Designing a minibinder against GADD45 alpha

The starting design is a 66-residue minibinder that lays two helices against a helical face of growth arrest and DNA damage-inducible protein GADD45 alpha, from Pectinidae (scallops).

Target sequence: MTFPEDTESTMPTPNRTSLKLGDAMQTVLASAMLESRVTCGAFECAQQLQNDPDNVVMCVLPVHPIQEDVTIQIQHTLIQAFCWENDIKVIKVDTMKKLSKILTMKFPEDNNNVANTCAVDADFSCVLIRALSPITDPALLQLLEPTDHPIIELPE

Starting binder sequence: QSRRRRRRRRRILIRIIFSIFLYVLKEIKIIRKKPNSDDDEPRRELKELIRRLRRLFKEFKKVMNQ

Co-folded model of the target and the binder:
Amino acid sequence: MTFPEDTESTMPTPNRTSLKLGDAMQTVLASAMLESRVTCGAFECAQQLQNDPDNVVMCVLPVHPIQEDVTIQIQHTLIQAFCWENDIKVIKVDTMKKLSKILTMKFPEDNNNVANTCAVDADFSCVLIRALSPITDPALLQLLEPTDHPIIELPE
Amino acid sequence: QSRRRRRRRRRILIRIIFSIFLYVLKEIKIIRKKPNSDDDEPRRELKELIRRLRRLFKEFKKVMNQ
Repeated sequence: MTFPEDTESTMPTPNRTSLKLGDAMQTVLASAMLESRVTCGAFECAQQLQNDPDNVVMCVLPVHPIQEDVTIQIQHTLIQAFCWENDIKVIKVDTMKKLSKILTMKFPEDNNNVANTCAVDADFSCVLIRALSPITDPALLQLLEPTDHPIIELPE
Repeated sequence: QSRRRRRRRRRILIRIIFSIFLYVLKEIKIIRKKPNSDDDEPRRELKELIRRLRRLFKEFKKVMNQ
């Protein structure tokens, strides 16, 4: 018997890529928040895209519960089209609840009056990430690869 | 050449639609900040803005089908 039984049973499952992408997205969002590079809200994001799209590198759109609201679906379609015309990467994440939890996280050492997080009552249906060239963050570079990412499952 | 003109026209139309979209989003945000949830006037205004948004989407679909 030359086939190692345990090797076959210990092989990683093919589904672990989306969990790794979720950690990358959380890292990118956390870094962008700390550096005040996040824009939240459908209106705020649309305004940023119209006025200054060149600093925007990524648009993050939650799927749930948004796909049940036709009005929000229309907004997402229009925002995506504008992103495509400006070569901005669009990434979908699984739930708005998980996205909002990351974006409203409070840091214990947040220096007093630094507004590094989104307001708890903000609109989390659309999120933009800004970045300055050259991009060096490995997590951001991974997400910006010219591949079709699946819907990214954010960590709890 | 025909493809290039069609792509340029599409880009212009998308920018026009996006400008109107931005205006509608601003008005929706203003209405939702009002505390009168049971008042008929804000509800009617919101319905009209949603109707405009649906009309914009219809125009967008025409542009993308060309």

The binder's first helix sets Phe18, Phe21, Leu22 and Leu25 against a largely hydrophobic surface, with salt bridges to target Glu85 at one end and Glu44 at the other. Its second helix rests on target Ile74, Thr77, Leu78 and Ala81.

Every structure and binding outcome here is computed, not measured. Each candidate carries substitutions in the binder and is compared with the baseline, the best design so far.

1. Problem: Which better describes the Ser19→Tyr, Leu25→Phe candidate: a stronger predicted binder than the baseline, or a weaker one? Solution: A far weaker one. In the first helix, Ser19 hydrogen-bonds to target Gln50, while Leu25 nestles against target Ala42, Phe43 and Gln75. The candidate cannot be placed reliably on the target. The rings may crowd the interface, but neither can be blamed alone.

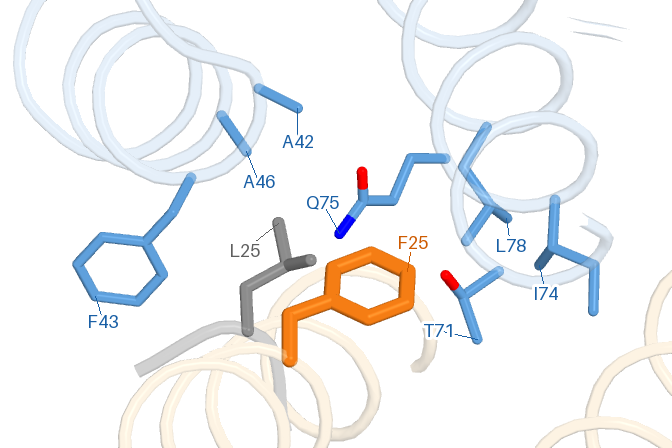
Leu25→Phe near target Ala42, Phe43 and Gln75, with the old side chain gray, the new one orange and target residues blue. These views use one predicted model apiece and draw its polar contacts as dashes; the discussion ignores those that don't recur across predictions.

2. Problem: Is the Arg11→Lys, Phe60→Tyr candidate predicted to outperform the baseline at binding? Solution: Yes, it outperforms. Lys11, in the first helix, only grazes target Glu85, where arginine forms a salt bridge. In the second helix, Tyr60 keeps target Ala81, leaves Leu78 and hydrogen-bonds to Glu85. Its hydroxyl may help, though other contacts shift too. Both substitutions enter the baseline.

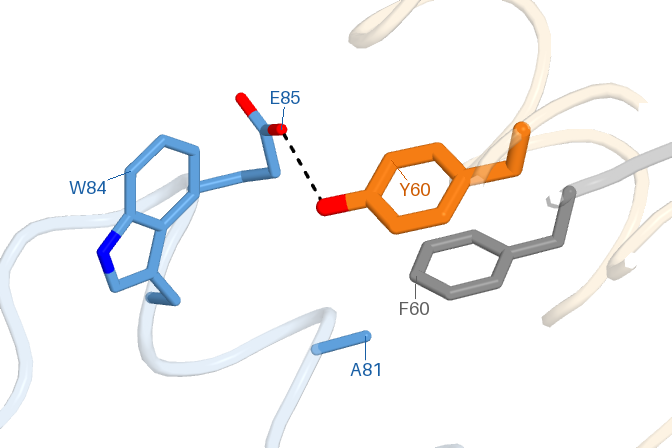
Phe60→Tyr near target Ala81, Trp84 and Glu85, with the old binder laid onto the new pose.

3. Problem: Is the predicted effect of Ile14→Asn with Arg15→Ile on affinity enhancing, neutral or detrimental? Solution: Detrimental. In the first helix, Ile14 covers target Ala81, Phe82 and Glu85, and Arg15 hydrogen-bonds to the backbone of target Gln50. Neither replacement holds a contact, and binder Arg10 loses its salt bridge. Polar asparagine probably suits this hydrophobic spot poorly.

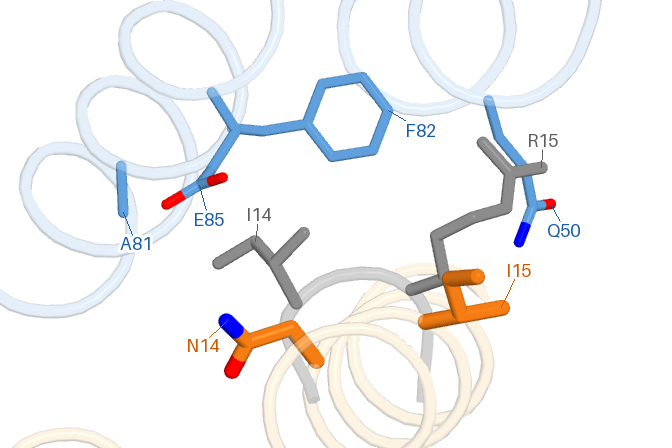
Ile14→Asn and Arg15→Ile near target Gln50, Ala81, Phe82 and Glu85.

4. Problem: How do Phe21→Leu and Leu22→Val alter predicted recognition of the target? Solution: Recognition improves. Midway along the first helix, Leu21 keeps target Gln75 and Leu78 but releases Ala46 and Ile79. Val22 keeps target Phe43, Ala46 and Gln50 but releases Gln47. Lost contacts do not explain a gain; perhaps smaller side chains let the helix sit more comfortably. Both are carried forward.

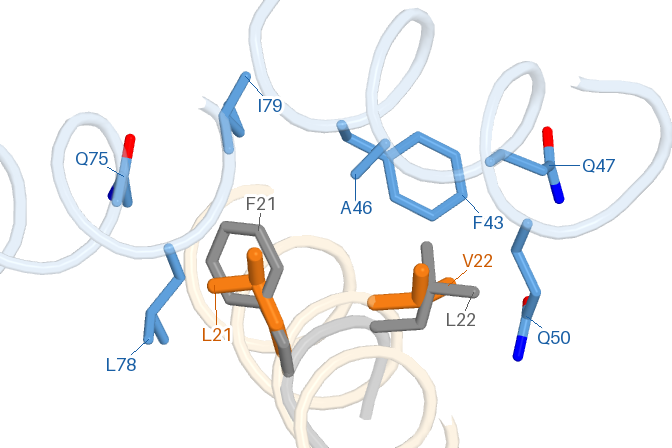
Phe21→Leu and Leu22→Val near target Phe43, Ala46, Gln50, Gln75 and Leu78.

5. Problem: Is the Tyr60→Gly, Met64→Phe candidate a stronger or weaker predicted binder than the baseline? Solution: A much weaker one. Late in the second helix, Tyr60 engages target Ala81 and Glu85, and Met64 touches target Trp84. Neither replacement maintains contact. Glycine leaves no side chain to pack and can loosen a helix, so it plausibly contributes.

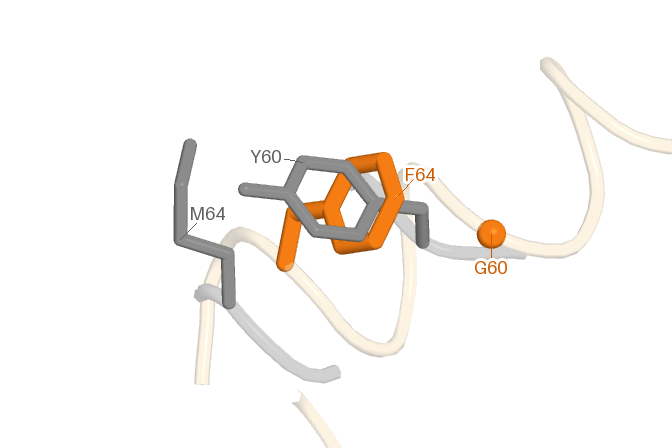
Tyr60→Gly and Met64→Phe, with the old binder laid onto the new pose and no target residue near enough to draw.

6. Problem: Does the Phe18→Asp, Val22→Ala candidate outperform the baseline in predicted binding? Solution: No, it underperforms by a wide margin. Phe18 fills a pocket formed by target Ala46, Leu49, Gln50, Ile79 and Phe82, with Val22 packing one turn away. No dependable binding pose remains. Burying aspartate's charge is probably costly, and alanine offers less surface than valine.

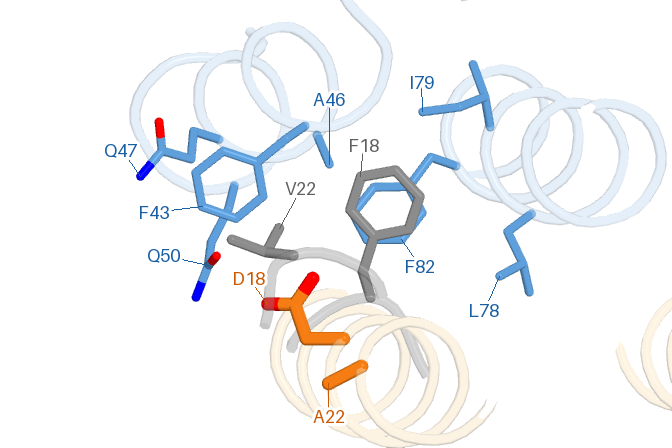
Phe18→Asp and Val22→Ala near target Phe43, Ala46, Gln50, Ile79 and Phe82.

7. Problem: Classify the predicted effect of Phe18→Met with Leu25→Tyr on affinity: enhancing, neutral or detrimental? Solution: Detrimental. Met18 reaches the same pocket residues as phenylalanine, and Tyr25 adds target Ala46 and a hydrogen bond to Gln75. However, binder Leu21 and Val22 shed contacts, and Lys29 loses its salt bridge to target Glu44. A local gain may come at the neighbours' expense.

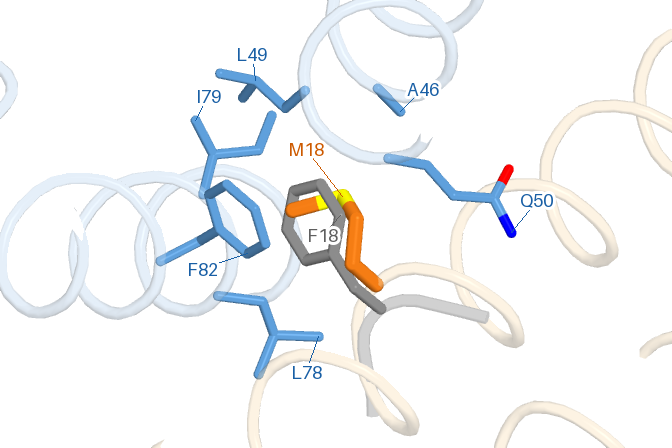
Phe18→Met near target Ala46, Leu49, Gln50, Ile79 and Phe82.

8. Problem: How do Ile20→Gly and Phe57→Tyr change predicted recognition? Solution: Recognition improves. Position 20, in the first helix, has no lasting target contact either way. In the second helix, Tyr57 keeps target Thr77 and trades Leu78 for Ile74. Binder Leu53 now meets target Thr71 and Ile74, and Phe18 reaches Leu78. This repacking may explain the gain, and both substitutions join the baseline.

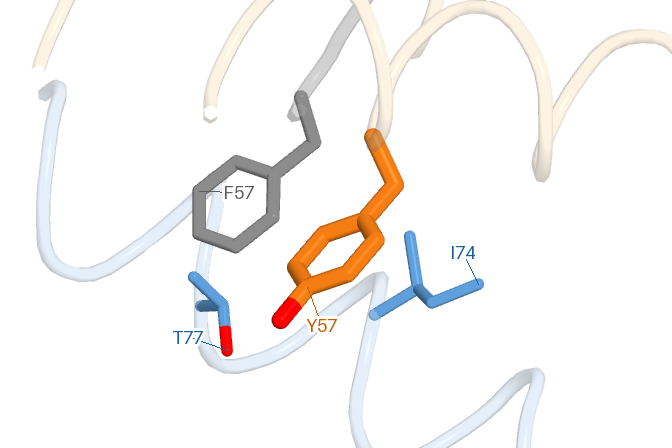
Phe57→Tyr near target Ile74 and Thr77, with the old binder laid onto the new pose.

9. Problem: Which describes the Phe18→Met, Leu21→Phe candidate: a stronger predicted binder than the baseline, or a weaker one? Solution: A far weaker one. Met18 lets go of target Leu78 and Ile79, while Phe21 spreads onto target Ala46, Ile79 and Phe82. Binder Ile14, Ile17 and Tyr57 also lose contacts. Apparently a ring at 21 cannot stand in for the ring at 18.

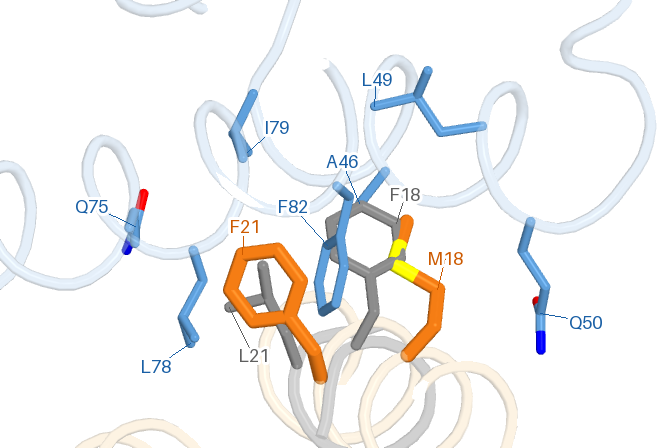
Phe18→Met and Leu21→Phe near target Ala46, Leu78, Ile79 and Phe82.

10. Problem: Is the Arg10→Ile, Lys29→Arg candidate expected to outperform the baseline at binding? Solution: No, they perform alike. At one end of the first helix's contact strip, Ile10 gives up the salt bridge to target Glu85. At the other, Arg29 preserves the bridge to target Glu44 and adds packing on Phe43. The effects may be small or may cancel. The baseline stays.

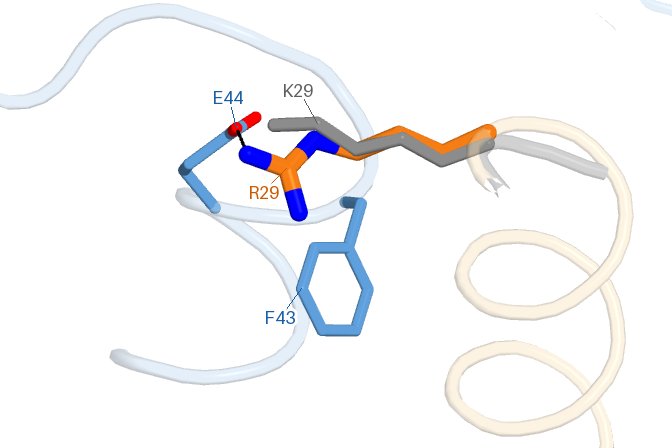
Lys29→Arg beside target Phe43 and Glu44.

11. Problem: Is Ile14→Ala with Leu21→Val predicted to be enhancing, neutral or detrimental for affinity? Solution: Strongly detrimental. Ala14 no longer reaches target Ala81 or Glu85, and Val21 retains target Leu78 but loses Gln75. Between them, binder Ile17 and Phe18 also lose packing. Shortening both side chains probably leaves gaps along the first helix.

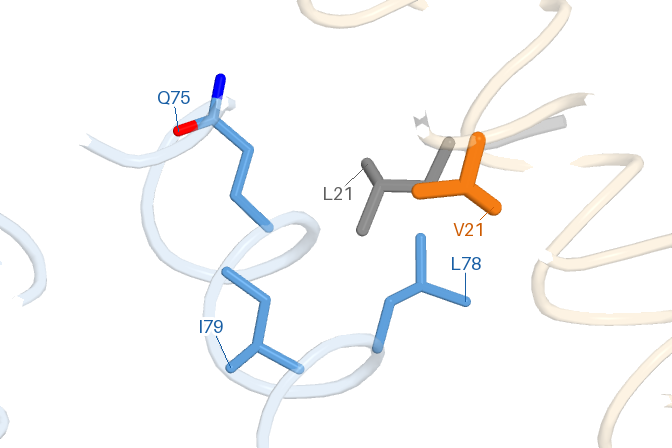
Leu21→Val near target Gln75, Leu78 and Ile79.

12. Problem: How do Ile50→Met and Leu53→Ile affect predicted recognition? Solution: Recognition is essentially unchanged. In the second helix, Met50 still rests on target Thr71, and Ile53 still covers target Thr71 and Ile74. This patch seems to accept similarly sized hydrophobic side chains. Neither substitution is kept.

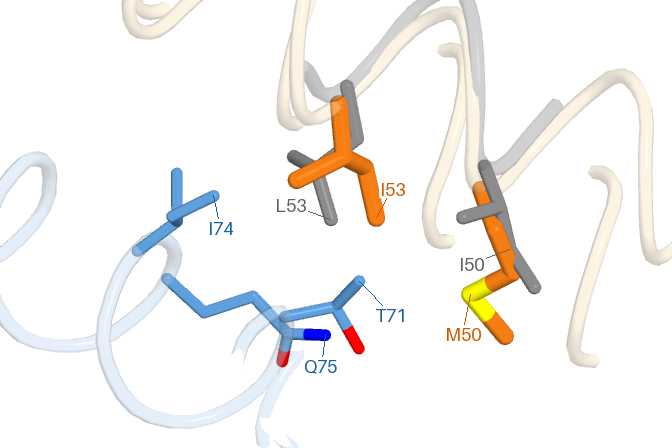
Ile50→Met and Leu53→Ile near target Thr71, Ile74 and Gln75.

13. Problem: Is the Ser19→Ala, Pro42→Ala candidate a stronger or weaker predicted binder than the baseline? Solution: Neither; it is about equivalent, and the baseline stays. Ala19 lacks serine's hydrogen bond and merely brushes target Gln50. Position 42, in the binder's second helix, has no stable target contact before or after. The hydrogen bond appears dispensable.

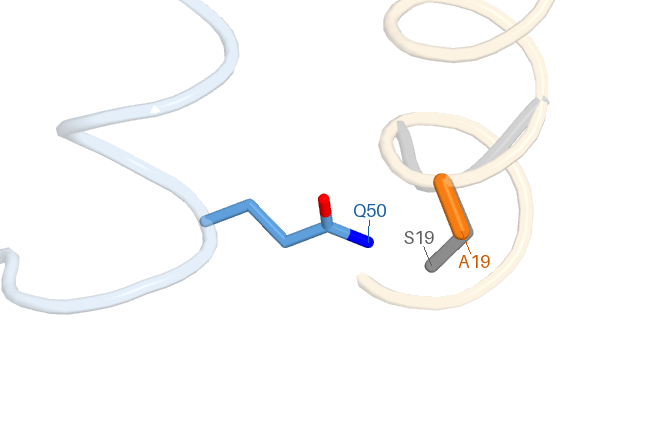
Ser19→Ala beside target Gln50.

14. Problem: Does the Arg10→Lys, Leu25→Trp candidate outperform the baseline in predicted binding? Solution: No, it underperforms heavily. Lys10 preserves the salt bridge to target Glu85, and Trp25 adds target Ala46 to leucine's contacts. Binder Arg32 gains a bridge to target Asp69, but Lys29 loses its bridge to Glu44. Tryptophan's bulk is the likelier cause, consistent with the other rings tried at 25.

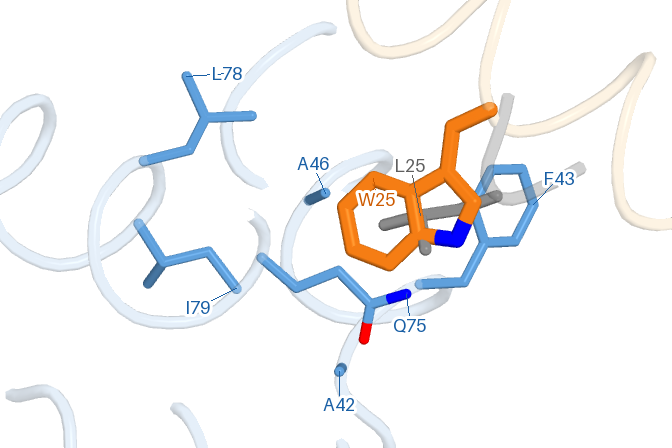
Leu25→Trp near target Ala42, Phe43, Ala46 and Gln75.

15. Problem: Classify the predicted effect of Lys11→Glu with Tyr60→His on affinity: enhancing, neutral or detrimental? Solution: Roughly neutral. Glu11 puts a negative charge near target Glu85, which lysine only skims. Tyr60 lies on target Thr77, Leu78 and Ala81 in this baseline, whereas His60 keeps just Leu78. The contacts do not explain why this costs so little. Neither substitution is adopted.

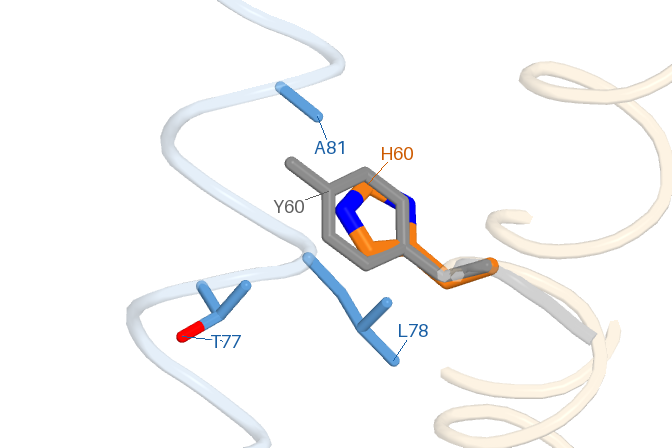
Tyr60→His near target Thr77, Leu78 and Ala81.

16. Problem: How do Ile14→Val and Lys34→Arg alter predicted recognition? Solution: Recognition is about the same. Val14 preserves isoleucine's packing on target Ala81 and Glu85, suggesting that a slightly shorter branched side chain suffices. Position 34, in a binder loop, holds no target contact with either residue. The baseline stands.

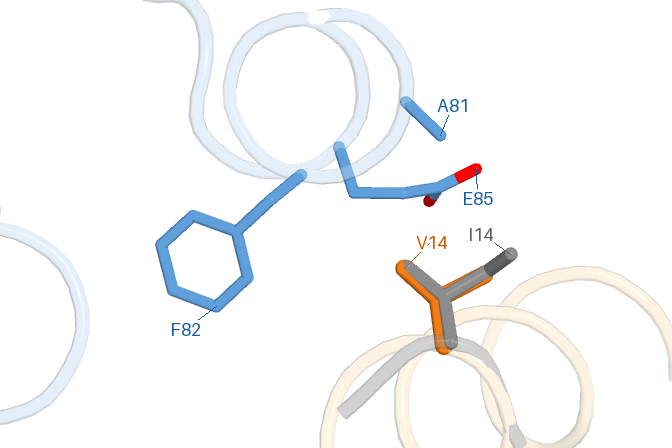
Ile14→Val near target Ala81, Phe82 and Glu85.

17. Problem: Which describes the Arg15→Ala, Tyr60→Phe candidate: a stronger predicted binder than the baseline, or a weaker one? Solution: Neither; they are comparable. Arg15 has no persistent contact in this baseline, and Ala15 only grazes target Phe82. Phe60 covers target Thr77, Leu78 and Ala81 just as tyrosine does, so the hydroxyl seems unnecessary in this pose. The baseline is retained.

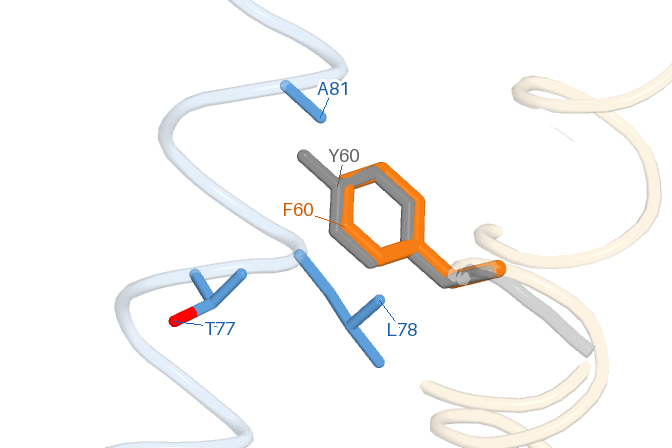
Tyr60→Phe near target Thr77, Leu78 and Ala81.

The best design overall is candidate 8, which carries Arg11→Lys, Ile20→Gly, Phe21→Leu, Leu22→Val, Phe57→Tyr and Phe60→Tyr. It is predicted to bind far better than the starting design, with a confidently modelled interface.

Final binder sequence: QSRRRRRRRRKILIRIIFSGLVYVLKEIKIIRKKPNSDDDEPRRELKELIRRLRRLYKEYKKVMNQ

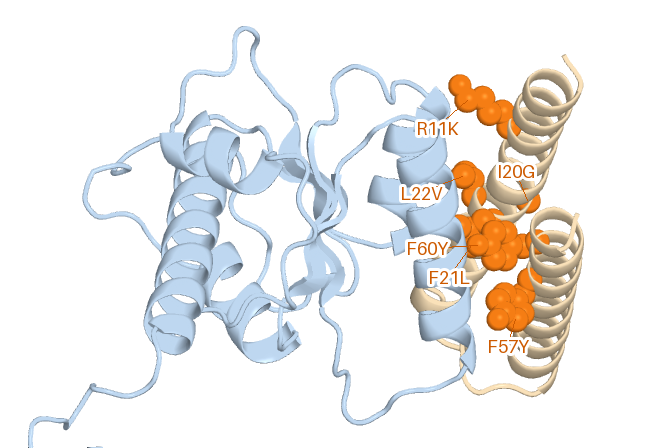
The whole final complex, with the target pale blue, the binder pale orange and side chains that differ from the start as orange spheres.

What does this target want from a binder? Because substitutions come in pairs, preferences at single positions are inferences. The predictions favor a hydrophobic strip on the first helix, centred on Phe18 in the pocket around target Leu49, Ile79 and Phe82. Around that ring they favor moderately sized aliphatic side chains: isoleucine or valine at 14, leucine at 21 and 25, and valine at 22.

On the second helix, they favor hydrophobic residues at 50 and 53 against target Thr71 and Ile74, tyrosine at 57, and a ring at 60, where tyrosine, phenylalanine and histidine all serve. Lysine or arginine at 29 complements target Glu44, while the charges at 10 and 11 and the hydrogen bond at 19 appear negotiable.

The predictions disfavor designs with aspartate or methionine at 18, aromatic rings at 25, phenylalanine or valine at 21, alanine or asparagine at 14, or glycine at 60. Throughout, they seem to reward side chains that fit alongside their neighbours more than those that simply touch more of the target.